Q: A phenylalanine on one of the target's strands faces this nanobody. The target is a bacterial RNA-binding S4 domain-containing protein, with this sequence: MSGRKLQQLDFALRGEFITLDALLKATGLADSGGAAKQLIQSGQVQVDGREELRRGAKLRAGQVVAVSGARVRLLAAEGAGSA

The binder, a 121-residue nanobody, starts as: DVQLVESGGGLVQAGGSLRLSCAASGFTSSNGYGYWGRQAPGKGREWVSGIVDEEGYTAYASSVKGRFTISRDNAKNTLYLQMNNLKPEDTALYYCARGKDVDNDDDRPYWGQGTQVTVSS

Structure prediction before any mutation:
């Protein structure tokens, strides 16, 4: 069992939000919608340091998602807020 | 039947650039997603970069952010990874994964066999 380094991921949003389950799928942190649901509803996912149990929670720029072995920072896309 | 074929790997000197391609056949998506991973000899798999097709959301591992750029070409059904300022630690087998619909619970990613990138000093 090798010691796993915490992965740091930066996720840029072009729209206003992404749902938590979609984020986990798109980053490979969950292999399916069912796997994402299991992670979320078992309390293994935090958003901004607080447990998040809703798979449909909307995540926006500035938020941080933490799950075992990974931390995902949500960023505004280029040009968000102004030209 | 879906097939993913990676290409664009090779031997390159540190500081150099490569562009990887992941061409899909038999793959139709409207709200799909894709990502690149890599595996160096004797190490576990590492997620590198991803994109959500319709929204254009992109994501990068911190180790490659600013050096790698993910993009896609819908007309060619191809996912790209532009790799600049390559370092020896970027040496790995690079593989792509693509899913048809980010919202579909039955969706599981399809995988290619990978393309080797070797960065020499």
């Amino acid at each position: 069992m090798s010691g796993r380094k915490l992965q740091q991921l930066d996720f840029a949003l072009r729209g206003e939000f992404i749902t938590l389950d979609a984020l986990l799928k798109a980053t490979g942190l969950a292999d399916s919608g069912g796997a994402a649901k299991q992670l979320i509803q078992s309390g293994q996912v935090q958003v901004d340091g607080r447990e998040e149990l809703r798979r449909g929670a909307k995540l926006r720029a500035g938020q941080v998602v933490a799950v075992s072995g990974a931390r995902v920072r949500l960023l505004a896309a280029e040009g968000a807020g102004s030209a | 039947d879906v097939q993913l074929v990676e290409s664009g790997g090779g031997l390159v000197q540190a500081g150099g650039s490569l562009r990887l391609s992941c061409a899909a056949s038999g793959f139709t998506s409207s709200n799909g997603y894709g990502y690149w991973g890599r595996q160096a000899p004797g190490k576990g798999r590492e997620w590198v970069s991803g994109i959500v097709d319709e929204e254009g959301y992109t994501a990068y591992a911190s180790s490659v952010k600013g050096r790698f750029t993910i993009s896609r070409d819908n007309a060619k059904n191809t996912l790209y990874l532009q790799m600049n300022n390559l370092k020896p630690e970027d040496t790995a087998l690079y593989y792509c994964a693509r899913g048809k619909d980010v919202d579909n619970d039955d969706d599981r990613p399809y995988w290619g066999q990978g393309t080797q990138v070797t960065v020499s000093s």

How do they meet?

A: Every structure and binding outcome here comes from a prediction model, not from measurement. Numbering is sequential along each chain, with no antibody scheme. The binder's CDR2 and adjoining framework pair with the target strand carrying that phenylalanine, F11, while CDR1 and CDR3 lie around the target helix bearing K25.

Q: Is V52T a gain, a loss or neutral for binding?

A: A predicted loss. V52, in the binder's CDR2, only grazes target F11 and A26, and with threonine the binder has no reliable placement. Threonine is similar in size, so its hydroxyl may be unwelcome beside these nonpolar residues. The starting design remains the current lead.

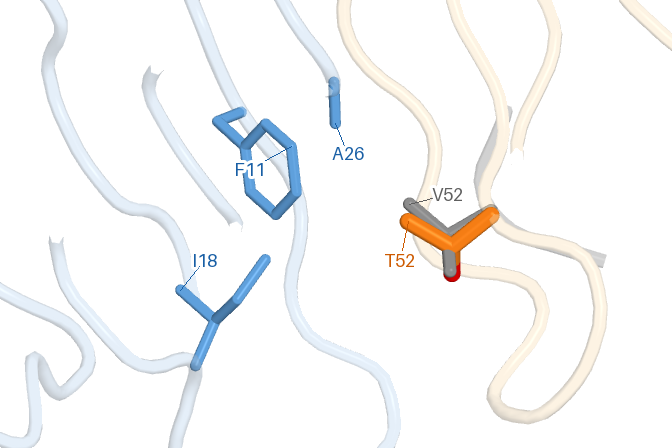
V52T near target F11, I18 and A26, with the old side chain gray, the new one orange and target residues blue. Each close-up shows one of several predicted models, with close polar atoms joined by dashes; a bond that most other predictions lack is treated as absent in the text.

Q: What is the expected outcome of D107W?

A: Probably diminished binding. D107 in CDR3 lightly touches target K25, D31 and S32, while the mutant's pose is uncertain. Losing a negative charge near the lysine could matter, as could the added bulk.

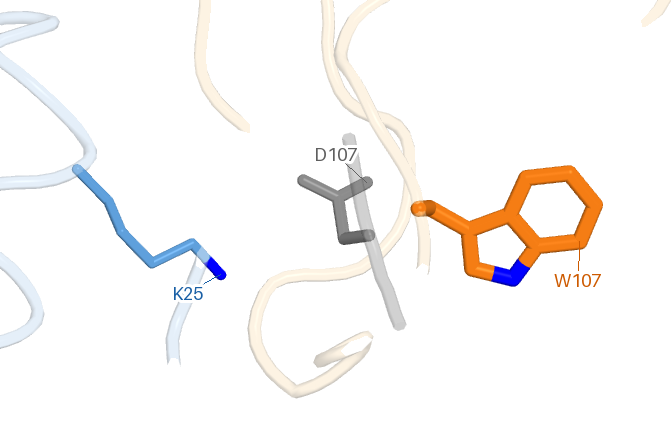
D107W laid onto the earlier design's pose, beside target K25.

Q: Does A59R improve complementarity at the interface?

A: No, predicted binding worsens greatly. A59 in CDR2 rests against target F11, and no dependable complex emerges with arginine. A long, charged side chain probably cannot fit where a methyl group meets the ring.

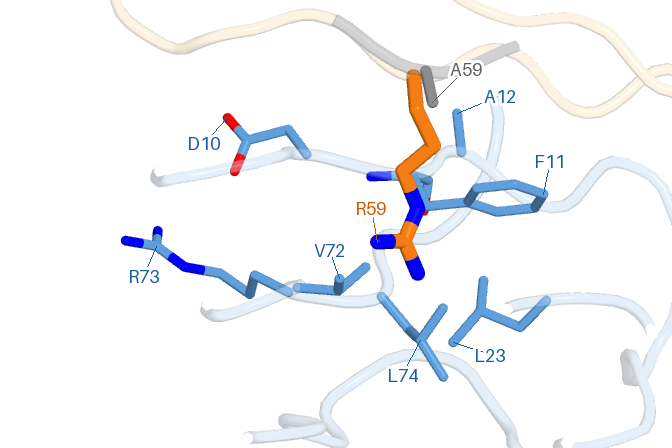
A59R laid onto the earlier design's pose, with target residues including D10, F11 and A12.

Q: Is the Y57R mutant a worse binder than the current lead?

A: Yes, it is predicted to bind far worse. Y57 in CDR2 lies against target F11, L13, R14, G15, F17 and I18, and hydrogen-bonds to the F17 backbone. The mutant cannot be placed with confidence. Arginine may suffer from bringing positive charge close to target R14.

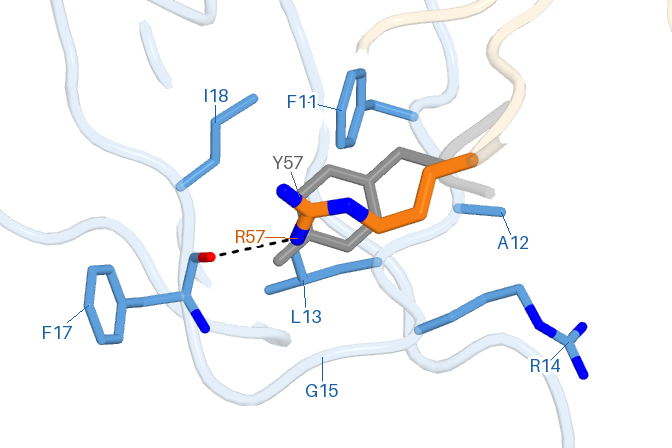
Y57R among target residues including F11, L13, R14 and F17.

Q: Can you tell me whether Y35R improves or worsens binding?

A: It worsens predicted binding sharply. Y35 in CDR1 sits against target G28, whereas the mutant finds no convincing pose. Glycine leaves backbone exposed for a ring to cover, a job that flexible, charged arginine probably does poorly.

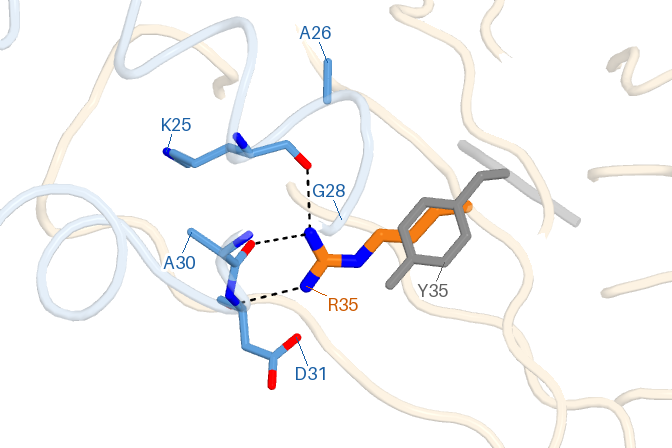
Y35R with target K25, A26, G28, A30 and D31.

Q: Is Y57D an improvement or a regression?

A: A predicted improvement, and it becomes the current lead. Aspartate gives up part of the tyrosine's footprint but still contacts target F11 and L13, and it hydrogen-bonds to the backbone of R14 instead of F17. Elsewhere, binder Y33 settles against target A26, and binder V52 against F11. Given how arginine fares here, a compact, negative side chain may suit the neighborhood of R14.

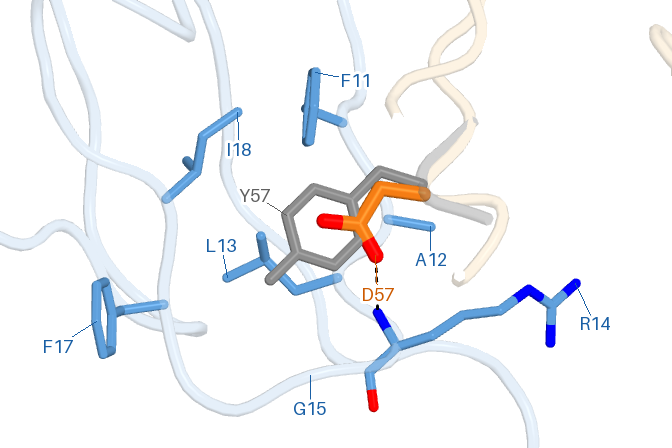
Y57D among target residues including F11, L13, R14 and F17.

Q: Would you label D103F a gain, a loss or neutral?

A: Neutral in the prediction, so it is not kept. D103 in CDR3 sits near the like-charged target D21. Phenylalanine removes that pairing but only brushes target T19, A22 and K25, and binder V52 loses its packing against F11. These small effects may cancel.

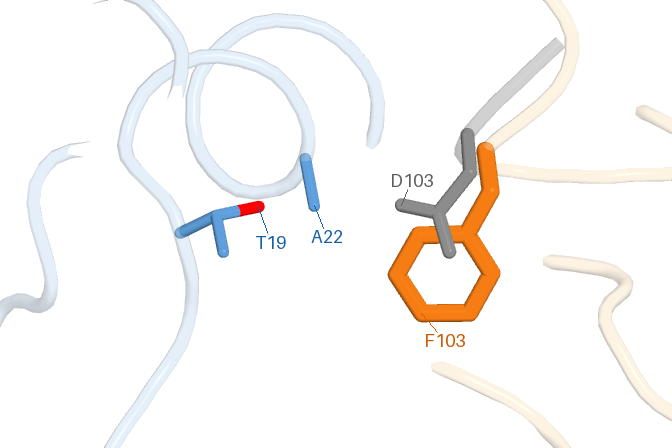
D103F beside target T19 and A22.

Q: What should we expect from Y33I?

A: Probably much weaker binding. Y33 in CDR1 lies against target K25 and A26, and with isoleucine the binding arrangement is uncertain. A shorter, branched side chain presumably cannot cover this part of the helix as the ring does.

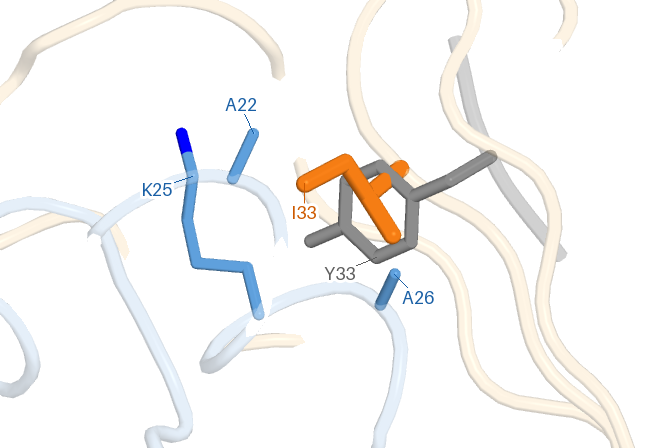
Y33I with target A22, K25 and A26.

Q: Does T58L make the interface more complementary?

A: No, predicted binding worsens. Either residue at this CDR2 position makes a backbone-to-backbone hydrogen bond with target A12. The mutant even adds packing of binder V52 on target A26 and binder V102 on target K25, so the contacts do not explain the loss.

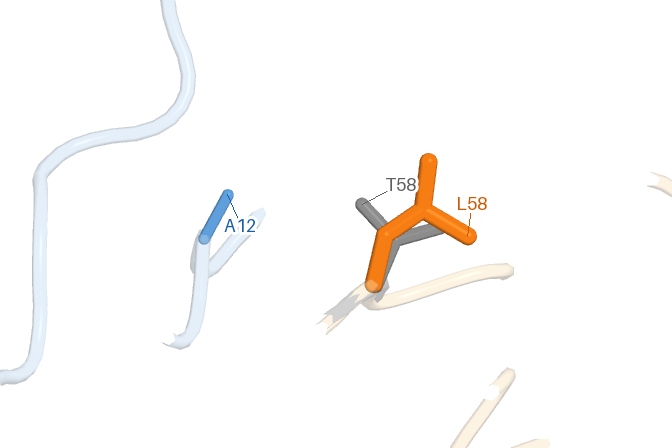
T58L beside target A12.

Q: Does E55P bind worse than the current lead?

A: No, it is predicted to bind far better, and it joins Y57D in the current lead. E55 in CDR2 only skims target R14 and G15, whereas proline packs against R14. Its ring may offer a compact surface for the arginine while holding the loop in a favorable shape.

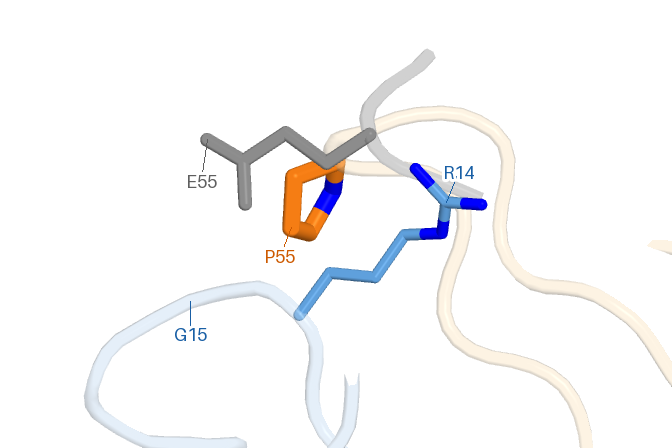
E55P with target R14 and G15.

Q: Does P55D improve binding or worsen it?

A: It worsens modelled binding greatly. Proline's contact with target R14 gives way to a complex with no reliable pose. Both acidic residues fare worse than proline here, suggesting that shape matters more at this position than a charge opposite to the arginine's.

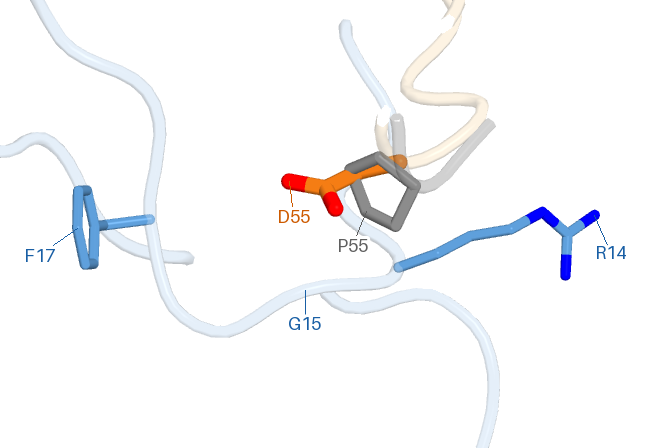
P55D with target R14, G15 and F17.

Q: Against the current lead, is G56D an improvement or a regression?

A: A large predicted regression. The backbone of G56 in CDR2 hydrogen-bonds to target R14, while aspartate makes only glancing contact with it. Binder D105 also ends up near the like-charged target D21. Glycine may permit a turn geometry that aspartate strains.

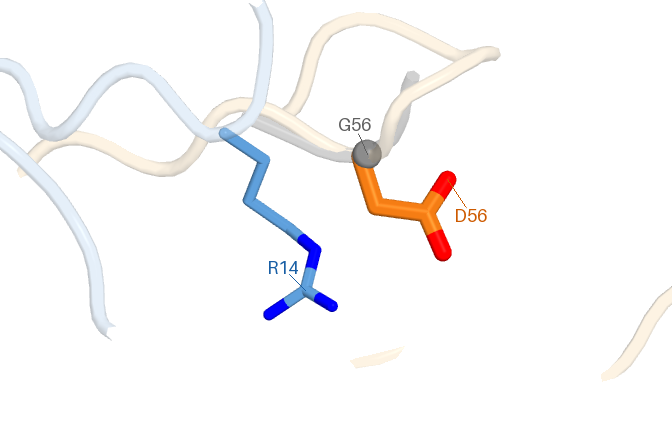
G56D beside target R14.

Q: Gain, loss or neutral for D107H?

A: A computed loss. In the current lead, binder D107 forms a salt bridge with target K25, but histidine holds no consistent contact. Binder V52 also loses its packing on target F11, and binder D105 its backbone hydrogen bond with target G34. Together with D107W, this suggests that the negative charge is useful.

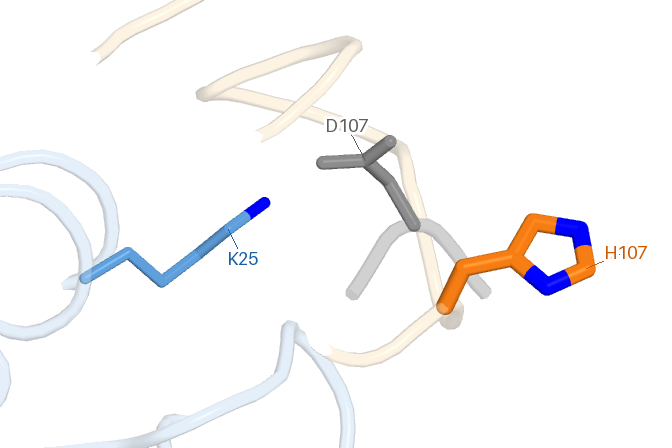
D107H beside target K25.

Q: What is the expected outcome of T58I?

A: Probably unchanged binding, so threonine stays. The backbone hydrogen bond with target A12 persists, though binder V52 loses its packing against target F11. Isoleucine, like threonine and unlike leucine, branches at the beta carbon. That shape favors strands and may explain why it is the better tolerated substitution.

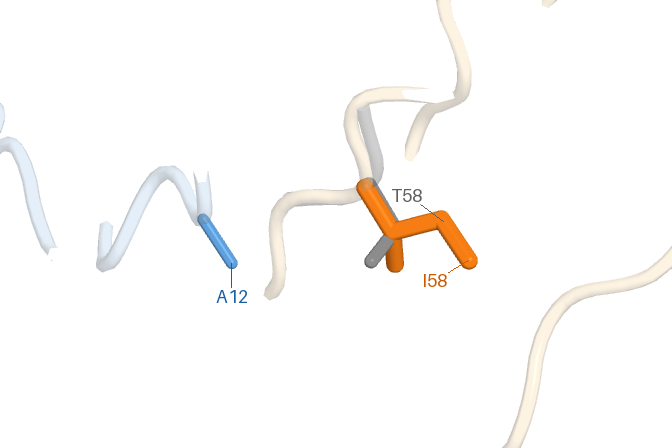
T58I beside target A12.

Q: Does V102L improve the fit to the target?

A: Yes, predicted binding improves, and this mutant becomes the current lead. V102 in CDR3 contacts target A22 and hydrogen-bonds through its backbone to target K25. Leucine keeps both interactions and also packs against K25, probably because it reaches the lysine's nonpolar stem.

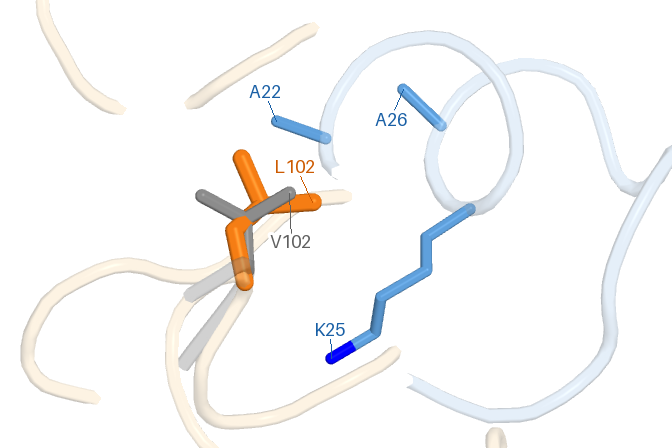
V102L with target A22, K25 and A26.

Q: Is the binder worse after Y33M?

A: Yes, it is expected to bind far worse. Methionine keeps the contact with target A26 but loses the tyrosine's packing on K25. Since isoleucine also fares badly, hydrophobicity alone seems insufficient here.

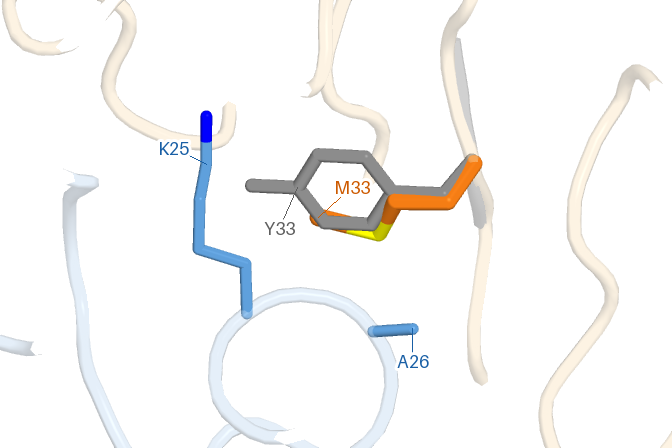
Y33M with target K25 and A26.

Q: Which design comes out best overall?

A: The one carrying E55P, Y57D and V102L. It is predicted to bind far better than the start, with a confidently modelled interface. Its sequence is: DVQLVESGGGLVQAGGSLRLSCAASGFTSSNGYGYWGRQAPGKGREWVSGIVDEPGDTAYASSVKGRFTISRDNAKNTLYLQMNNLKPEDTALYYCARGKDLDNDDDRPYWGQGTQVTVSS

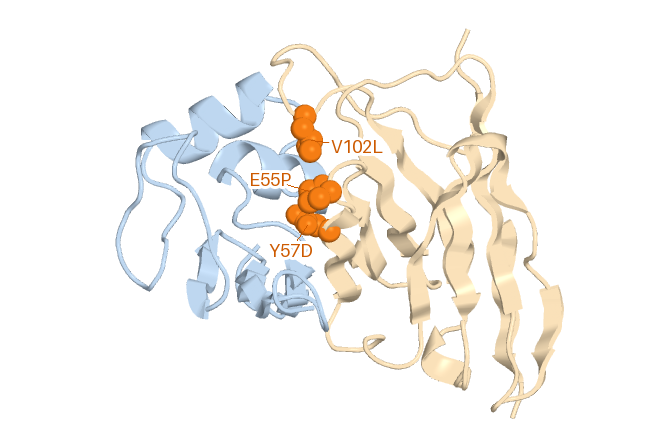
The whole final complex, with the target pale blue, the binder pale orange and binder side chains P55, D57 and L102 as orange spheres.

Q: What does this target want from a binder?

A: The predictions favor backbone pairing along its strand, with binder T58, Y60 and S62 meeting target A12, D10 and Q8. Nearby, they favor a beta-branched residue at binder position 58 and a small alanine at 59, against target F11. Around target R14, the preferred CDR2 loop has proline at 55, glycine at 56 and aspartate at 57.

Around the target helix, they favor binder tyrosines at 33 and 35 and leucine at 102, with CDR3 backbone groups hydrogen-bonding to target K25. Binder W47 covers target L9 and T27, and binder K65, D105 and R108 form salt bridges with target D10, R55 and D31, though no substitution tests those four positions.

In the binder, the predictions argue against arginine at 35, 57 or 59, acidic residues at 55 or 56, threonine at 52 and leucine at 58. They also disfavor trading the ring at 33 for a nonaromatic side chain, or the aspartate at 107 for an aromatic one.